The target is the BRCT domain of DNA ligase from Clostridioides difficile: KVEKIFEGMKIVLTGTLPTLKRNDAKEMIEKRGGKATSSVSKSTTFVLAGEEAGSKLTKANDLGIKVIDEERFLELLKLSSKDEVKAVLE

The starting design is a 94-residue minibinder: SRAEELMREVEEYARKIAGILRRLERYKYLEDPREYYKVKYRRIDILEDAAEALKLGNERALEKFVREARELLERAKRLERREERYARRYGRYR

Here is the predicted structure of the unmutated complex.
């Protein structure tokens, strides 16, 4: 079991990540209490974007949703709490 | 409706791409696995984005996704040809 650092967070995946397969990233998110969703909305906490990300990236920018890459995502996984995650994403 | 017709076109291209991906999965090794994953994930993204466009009745966005799906199919066909040549040259079946 891992800490629930993504509890209550909706996270969208798009594009091709450098090292993680999409299903592996989804599992990492879900084990930490997050929800991997297919659409970007105002309730989306962040978008995890890889190479050749498309319309989801544009919508994230239009809605002011944070976009992070794999390196930043892996850094979040090292944090101990939801509050630390929120502070880093500010 | 026109939006539904456009979505069916996206889905047809996506189905053809899936067939290519399934054939590529039968090789034990790919010469270019990164390109395989780019095609795989781009297909998923196009389908999801097109479904959202259909919900909104956005025909212009759907026309774009038809073109993107068509281009991705050609990209997938090129990948398949390269992988087949590699397999024949080096005997890399299963």
């Amino acid at each position: 079991k891992v800490e629930k650092i993504f509890e209550g967070m909706k996270i969208v995946l798009t594009g091709t990540l450098p090292t993680l397969k999409r299903n592996d990233a989804k599992e990492m998110i879900e084990k930490r209490g997050g929800k991997a969703t297919s659409s970007v909305s105002k309730s989306t906490t962040f978008v995890l974007a890889g190479e050749e990300a498309g319309s989801k990236l544009t919508k994230a920018n239009d809605l002011g949703i944070k976009v992070i890459d794999e390196e930043r995502f892996l850094e979040l996984l090292k944090l101990s709490s939801k509050d630390e995650v929120k502070a880093v994403l500010e | 409706s026109r939006a539904e017709e456009l979505m069916r076109e996206v889905e047809e291209y996506a189905r053809k791409i899936a067939g290519i991906l399934r054939r590529l999965e039968r090789y034990k090794y790919l010469e270019d696995p990164r390109e395989y994953y780019k095609v795989k994930y781009r297909r998923i993204d196009i389908l999801e984005d097109a479904a959202e466009a259909l919900k909104l009745g956005n025909e212009r966005a759907l026309e774009k996704f038809v073109r993107e799906a068509r281009e991705l199919l050609e990209r997938a066909k090129r990948l398949e040809r390269r992988e087949e040549r590699y397999a024949r040259r080096y005997g890399r079946y299963r």

The site on the target combines a strand and loop segment, Thr14 to Leu17, with the basic residues Lys21, Arg22, Lys56 and Lys59 and an acidic loop carrying Glu51 and Glu52. The binder meets it mainly through helix 2, whose Arg34 and Lys38 face the acidic loop and whose Asp45, Glu48, Asp49 and Glu52 face basic residues. The binder's Tyr37 and Tyr41 also touch the target, as do Lys64 and Arg75 from helix 3.

All structures and binding changes described here are computational predictions, with no laboratory measurement behind them. Each variant is made from, and compared with, the best design so far, called the template.

## Variant 1: Y90E

Y90E, in helix 3, is computed to be strongly unfavorable. Tyr90 has no stable contact with the target, yet with glutamate the binder can no longer be placed reliably. The contacts do not explain this, though the tyrosine may support the binder's own fold.

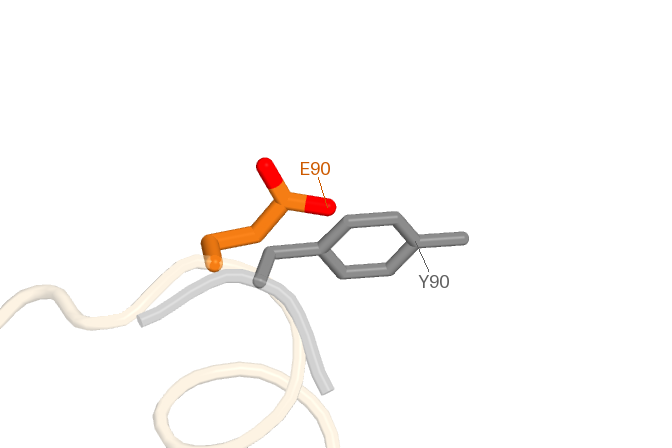
Y90E is overlaid on the template with no target residue in range; close-ups show the old side chain in gray, the new one in orange and any target residues in blue. The close-ups each come from a single predicted structure, whose polar contacts are dashed; some don't hold up in repeat predictions, and the text doesn't count them.

## Variant 2: A87G

The nearby mutation A87G is computed to be neutral. Neither alanine nor glycine engages the target from this part of helix 3, and the template keeps Ala87.

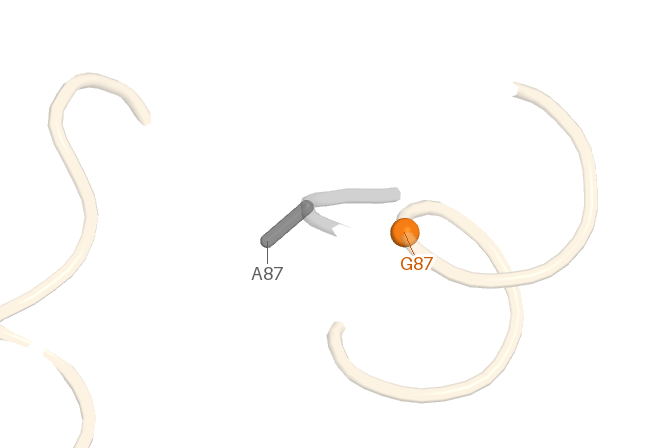
A87G is shown with no target residue close enough to draw.

## Variant 3: K38Q

In helix 2, K38Q is predicted to be highly unfavorable. Lys38 lies against the target's Thr16 and Glu51 and forms a salt bridge with the latter. Glutamine still touches Thr16 but offers Glu51 only a hydrogen bond, which suggests that the positive charge matters beside the acidic loop.

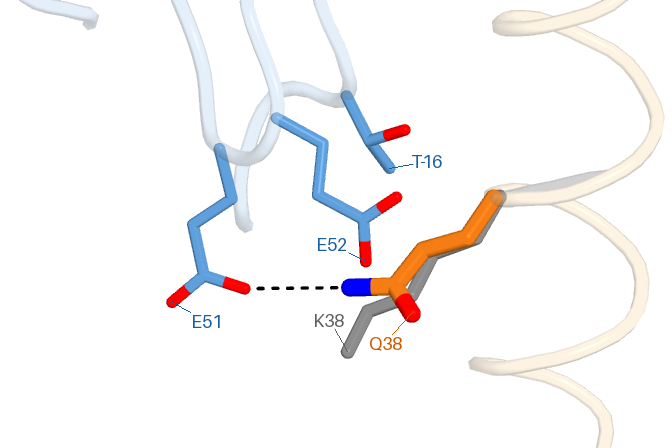
K38Q is shown with target residues Thr16, Glu51 and Glu52.

## Variant 4: Y29G

The loop mutation Y29G is computed to be very unfavorable. Tyr29 makes no lasting contact with the target, but the variant has no dependable binding geometry. One possibility is that glycine loosens the loop leading into helix 2.

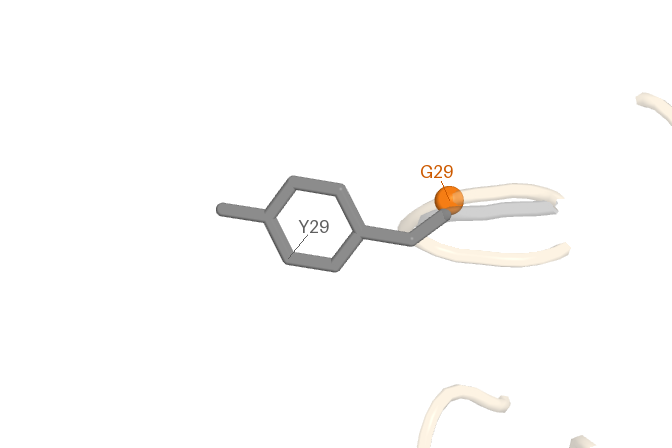
Y29G is overlaid on the template, with no target residue nearby.

## Variant 5: F65L

F65L, in helix 3, is computed to be unfavorable. Phe65 only grazes the target's Ser55, and leucine loses that contact. The binder's Asp49 also trades its packing against Ser55 for a hydrogen bond and loses its salt bridge to the target's Lys56. The ring may therefore help to position neighboring interface residues.

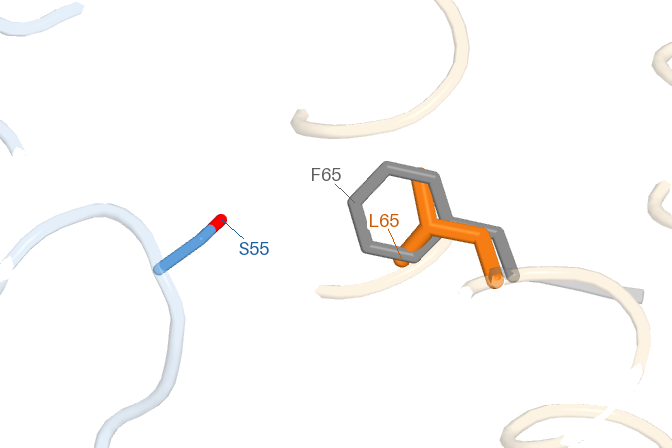
F65L is shown beside the target's Ser55.

## Variant 6: R34Y

The prediction for R34Y, in helix 2, is strongly unfavorable. Arg34 donates a hydrogen bond to the backbone of the target's Leu17 and pairs with its Glu51, linking two loops. Tyrosine lacks the charge for that arrangement, and no reliable complex emerges.

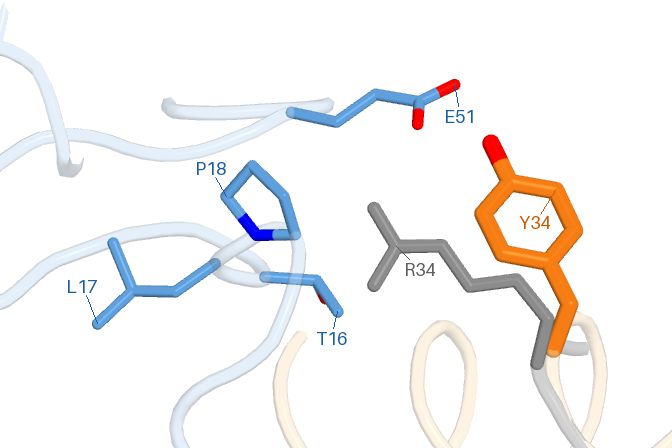
R34Y is overlaid on the template near target residues Thr16, Leu17, Pro18 and Glu51.

## Variant 7: D45W

D45W, also in helix 2, is computed to be highly unfavorable. Asp45 rests against the target's Thr14, hydrogen bonds to it and to the Gly15 backbone, and forms salt bridges with the target's Arg22 and Lys56. Tryptophan leaves the binding mode uncertain, probably because a bulky, uncharged ring cannot satisfy this polar network.

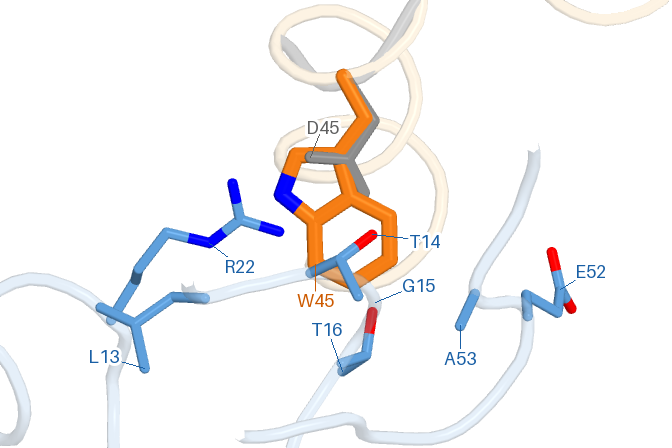
D45W is overlaid on the template among target residues including Thr14, Gly15 and Arg22.

## Variant 8: D45N

D45N is likewise computed to be very unfavorable, again without a well-defined complex. Asparagine is nearly the size of aspartate, so bulk alone cannot account for the losses at this position. The likely requirement is a negative charge between the target's Arg22 and Lys56.

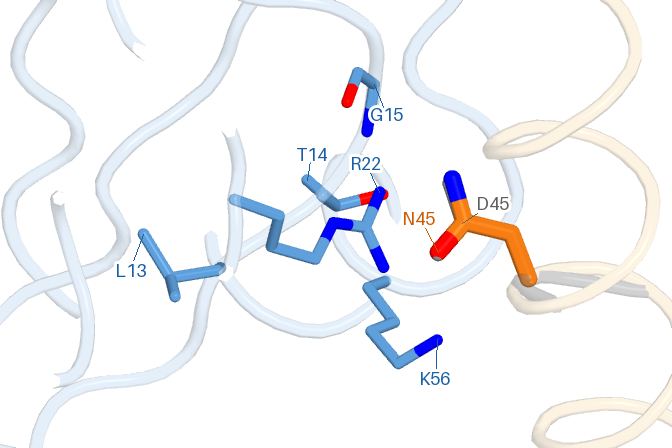
D45N is overlaid on the template with the target's Leu13, Thr14, Gly15, Arg22 and Lys56.

## Variant 9: R34A

For R34A, the computed effect is strongly unfavorable. Alanine cannot replace the arginine's bonds to the target's Leu17 and Glu51, and the binder's placement becomes uncertain. Since small and large replacements fare alike, losing the arginine is the probable cause.

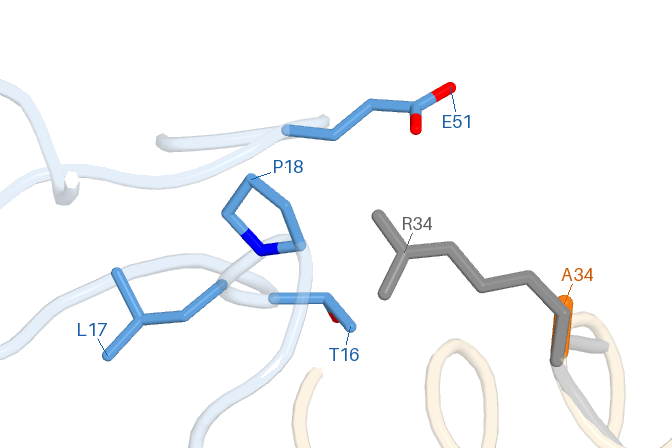
R34A is overlaid on the template beside the target's Thr16, Leu17, Pro18 and Glu51.

## Variant 10: R43F

R43F, in helix 2, is computed to be strongly favorable, and this variant replaces the starting design as the template. Neither side chain makes a persistent contact with the target, but the binder's adjacent Arg42 now lies against the target's Glu52. The benefit appears indirect, perhaps because phenylalanine improves packing within the binder and steadies the helix.

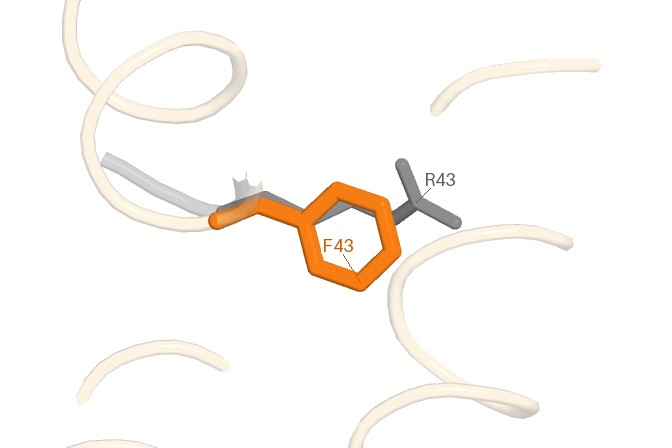
R43F is shown with no target residue within drawing distance.

## Variant 11: D45Y

On the new template, D45Y is predicted to be highly unfavorable. Tyrosine removes the carboxylate that ties together the target's Thr14, Gly15, Arg22 and Lys56, and no convincing complex remains. As with tryptophan and asparagine, the missing charge is a plausible explanation.

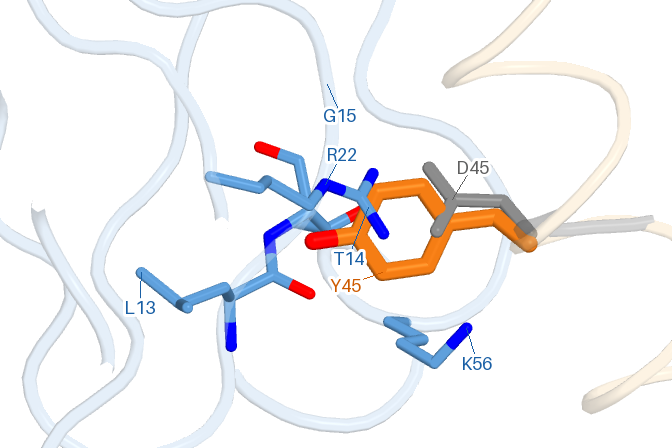
D45Y is overlaid on the template among target residues Leu13, Thr14, Gly15, Arg22 and Lys56.

## Variant 12: R75Y

The helix 3 mutation R75Y is computed to be very unfavorable. Arg75 forms a salt bridge with the target's Glu52, whereas the tyrosine variant cannot be positioned with confidence. This charge pair may anchor helix 3 to the acidic loop.

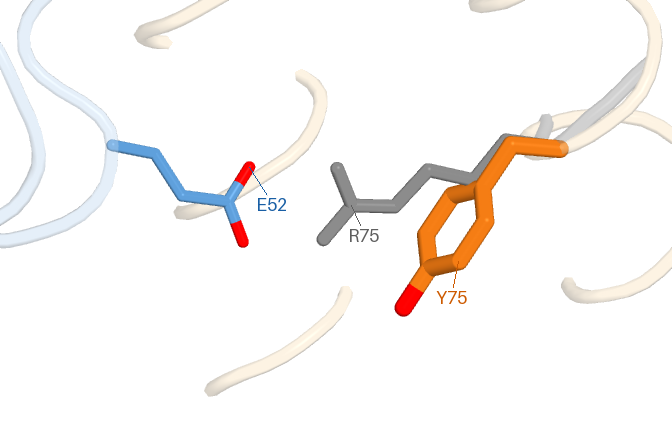
R75Y is overlaid on the template next to the target's Glu52.

## Variant 13: Y37S

Y37S, in helix 2, leaves predicted binding about the same and is not retained. Tyr37 leans on the target's Lys21, while serine only brushes its Thr16. The binder's Arg34 and Lys38 gain packing against the target's Thr16 and Glu51, respectively, which may offset the missing ring.

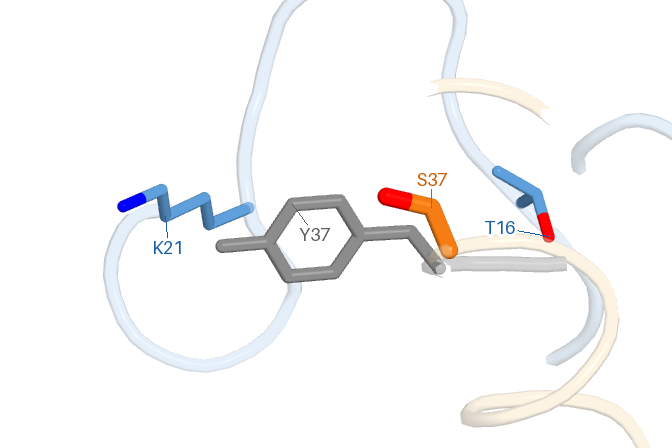
Y37S is shown with the target's Thr16 and Lys21.

## Variant 14: G19R

In helix 1, G19R is computed to be neutral, so Gly19 stays. Neither residue holds a contact with the target. The binder's Lys38 gains packing against the target's Glu51, without evident benefit.

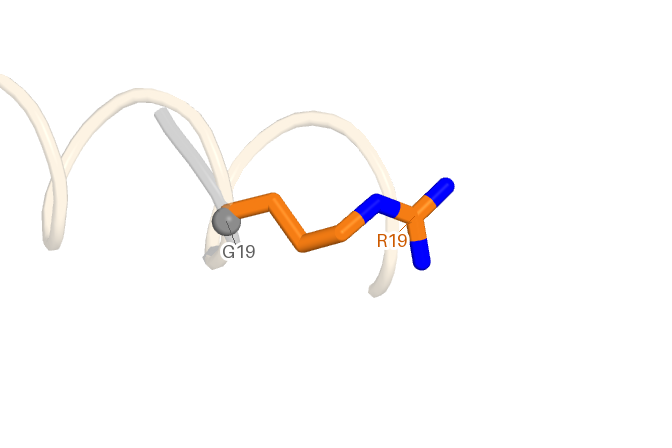
G19R is shown with no target residue in range.

## Variant 15: I20L

I20L makes no appreciable computed difference and is not carried forward. It exchanges similar hydrophobic side chains at a helix 1 position where neither engages the target.

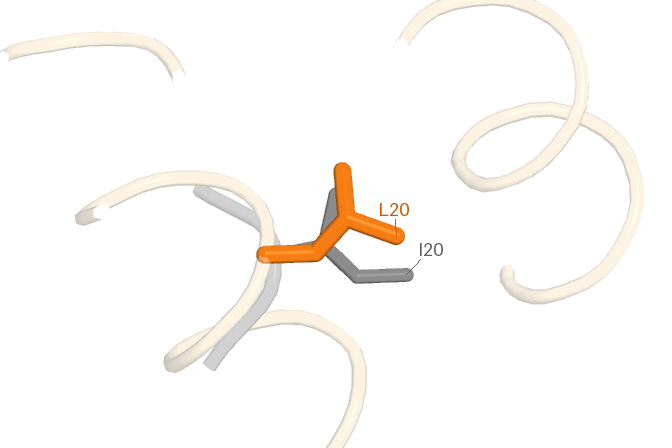
I20L is shown without target residues, as none lies close enough.

## Variant 16: Y41D

Y41D, in helix 2, is computed to be favorable and joins R43F in the template. Tyr41 lies against the target's Thr16 and Arg22 and hydrogen bonds to the Arg22 backbone. Aspartate still touches both, but now hydrogen bonds to Thr16 and forms a salt bridge with Arg22.

Elsewhere, binder Glu48 gains packing against target Lys56, binder Arg42 loses its packing against target Glu52, and binder Glu52 loses a hydrogen bond to target Ser39. The better charge match at position 41 plausibly outweighs these losses.

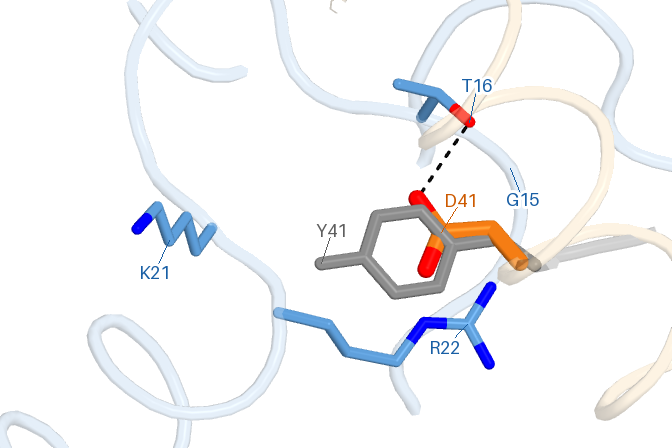
Y41D is shown with target residues Gly15, Thr16, Lys21 and Arg22.

## Variant 17: Y37R

The computed effect of Y37R is neutral, and Tyr37 remains. In this template, the tyrosine contacts and hydrogen bonds to the target's Lys21, while its backbone bonds to the target's Thr16. Arginine instead rests on Thr16 and hydrogen bonds to the target backbone at Leu17 and Leu20. The binder's Asp49 and Glu52 also gain packing against the target's Lys56 and Ser39, respectively. The two sets of contacts appear roughly equivalent.

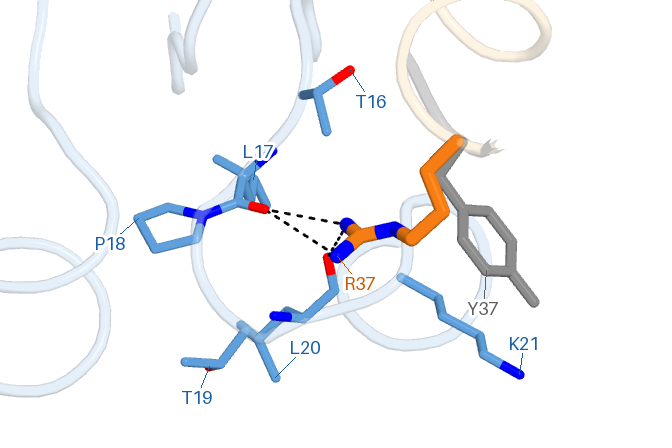
Y37R is shown along the target segment from Thr16 to Lys21.

## Variant 18: R34F

R34F is computed to be strongly unfavorable. Phenylalanine can supply neither the hydrogen bond to the target's Leu17 nor the salt bridge to its Glu51, and the complex is again poorly defined. With tyrosine and alanine, this points to a need for a charged hydrogen bond donor.

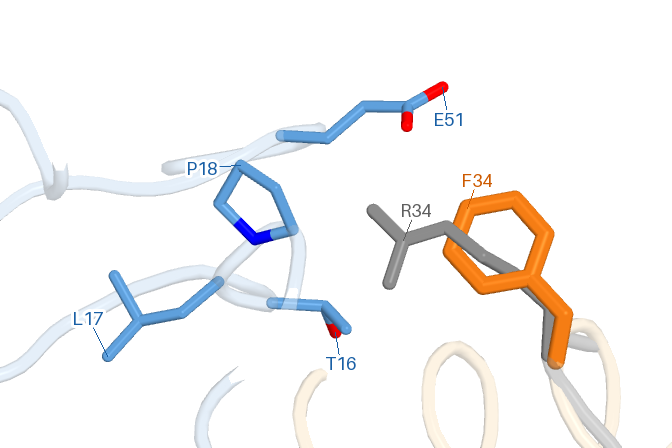
R34F is overlaid on the template with target residues Thr16, Leu17, Pro18 and Glu51.

## The resulting design

The best design carries R43F/Y41D and is computed to be far more favorable than the start, with a confidently predicted interface: SRAEELMREVEEYARKIAGILRRLERYKYLEDPREYYKVKDRFIDILEDAAEALKLGNERALEKFVREARELLERAKRLERREERYARRYGRYR

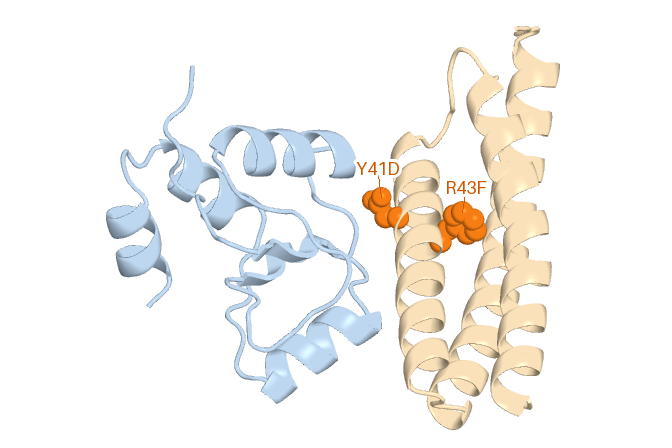
The final complex shows the target in pale blue and the binder in pale orange, with the mutated side chains Asp41 and Phe43 as orange spheres.

Against this target, the predictions favor a helix whose charges complement the site. The binder's Asp45 meets the target's Arg22 and Lys56, and a second aspartate at position 41 pairs with Arg22. The binder's Glu48, Asp49 and Glu52 extend this acidic face toward the target's Lys56 and Lys59, although they are not tested by mutation. Opposite the target's Glu51 and Glu52, long basic side chains are favored at binder positions 34, 38 and 75.

Binder position 37 is permissive, accepting tyrosine, serine or arginine. Away from direct contact, the predictions prefer phenylalanine to arginine at position 43 and favor keeping the aromatic Tyr29, Phe65 and Tyr90, possibly for structural support. At the interface, they argue against removing the charge from the binder's Arg34, Lys38, Asp45 or Arg75, even by a mutation as conservative as D45N or K38Q.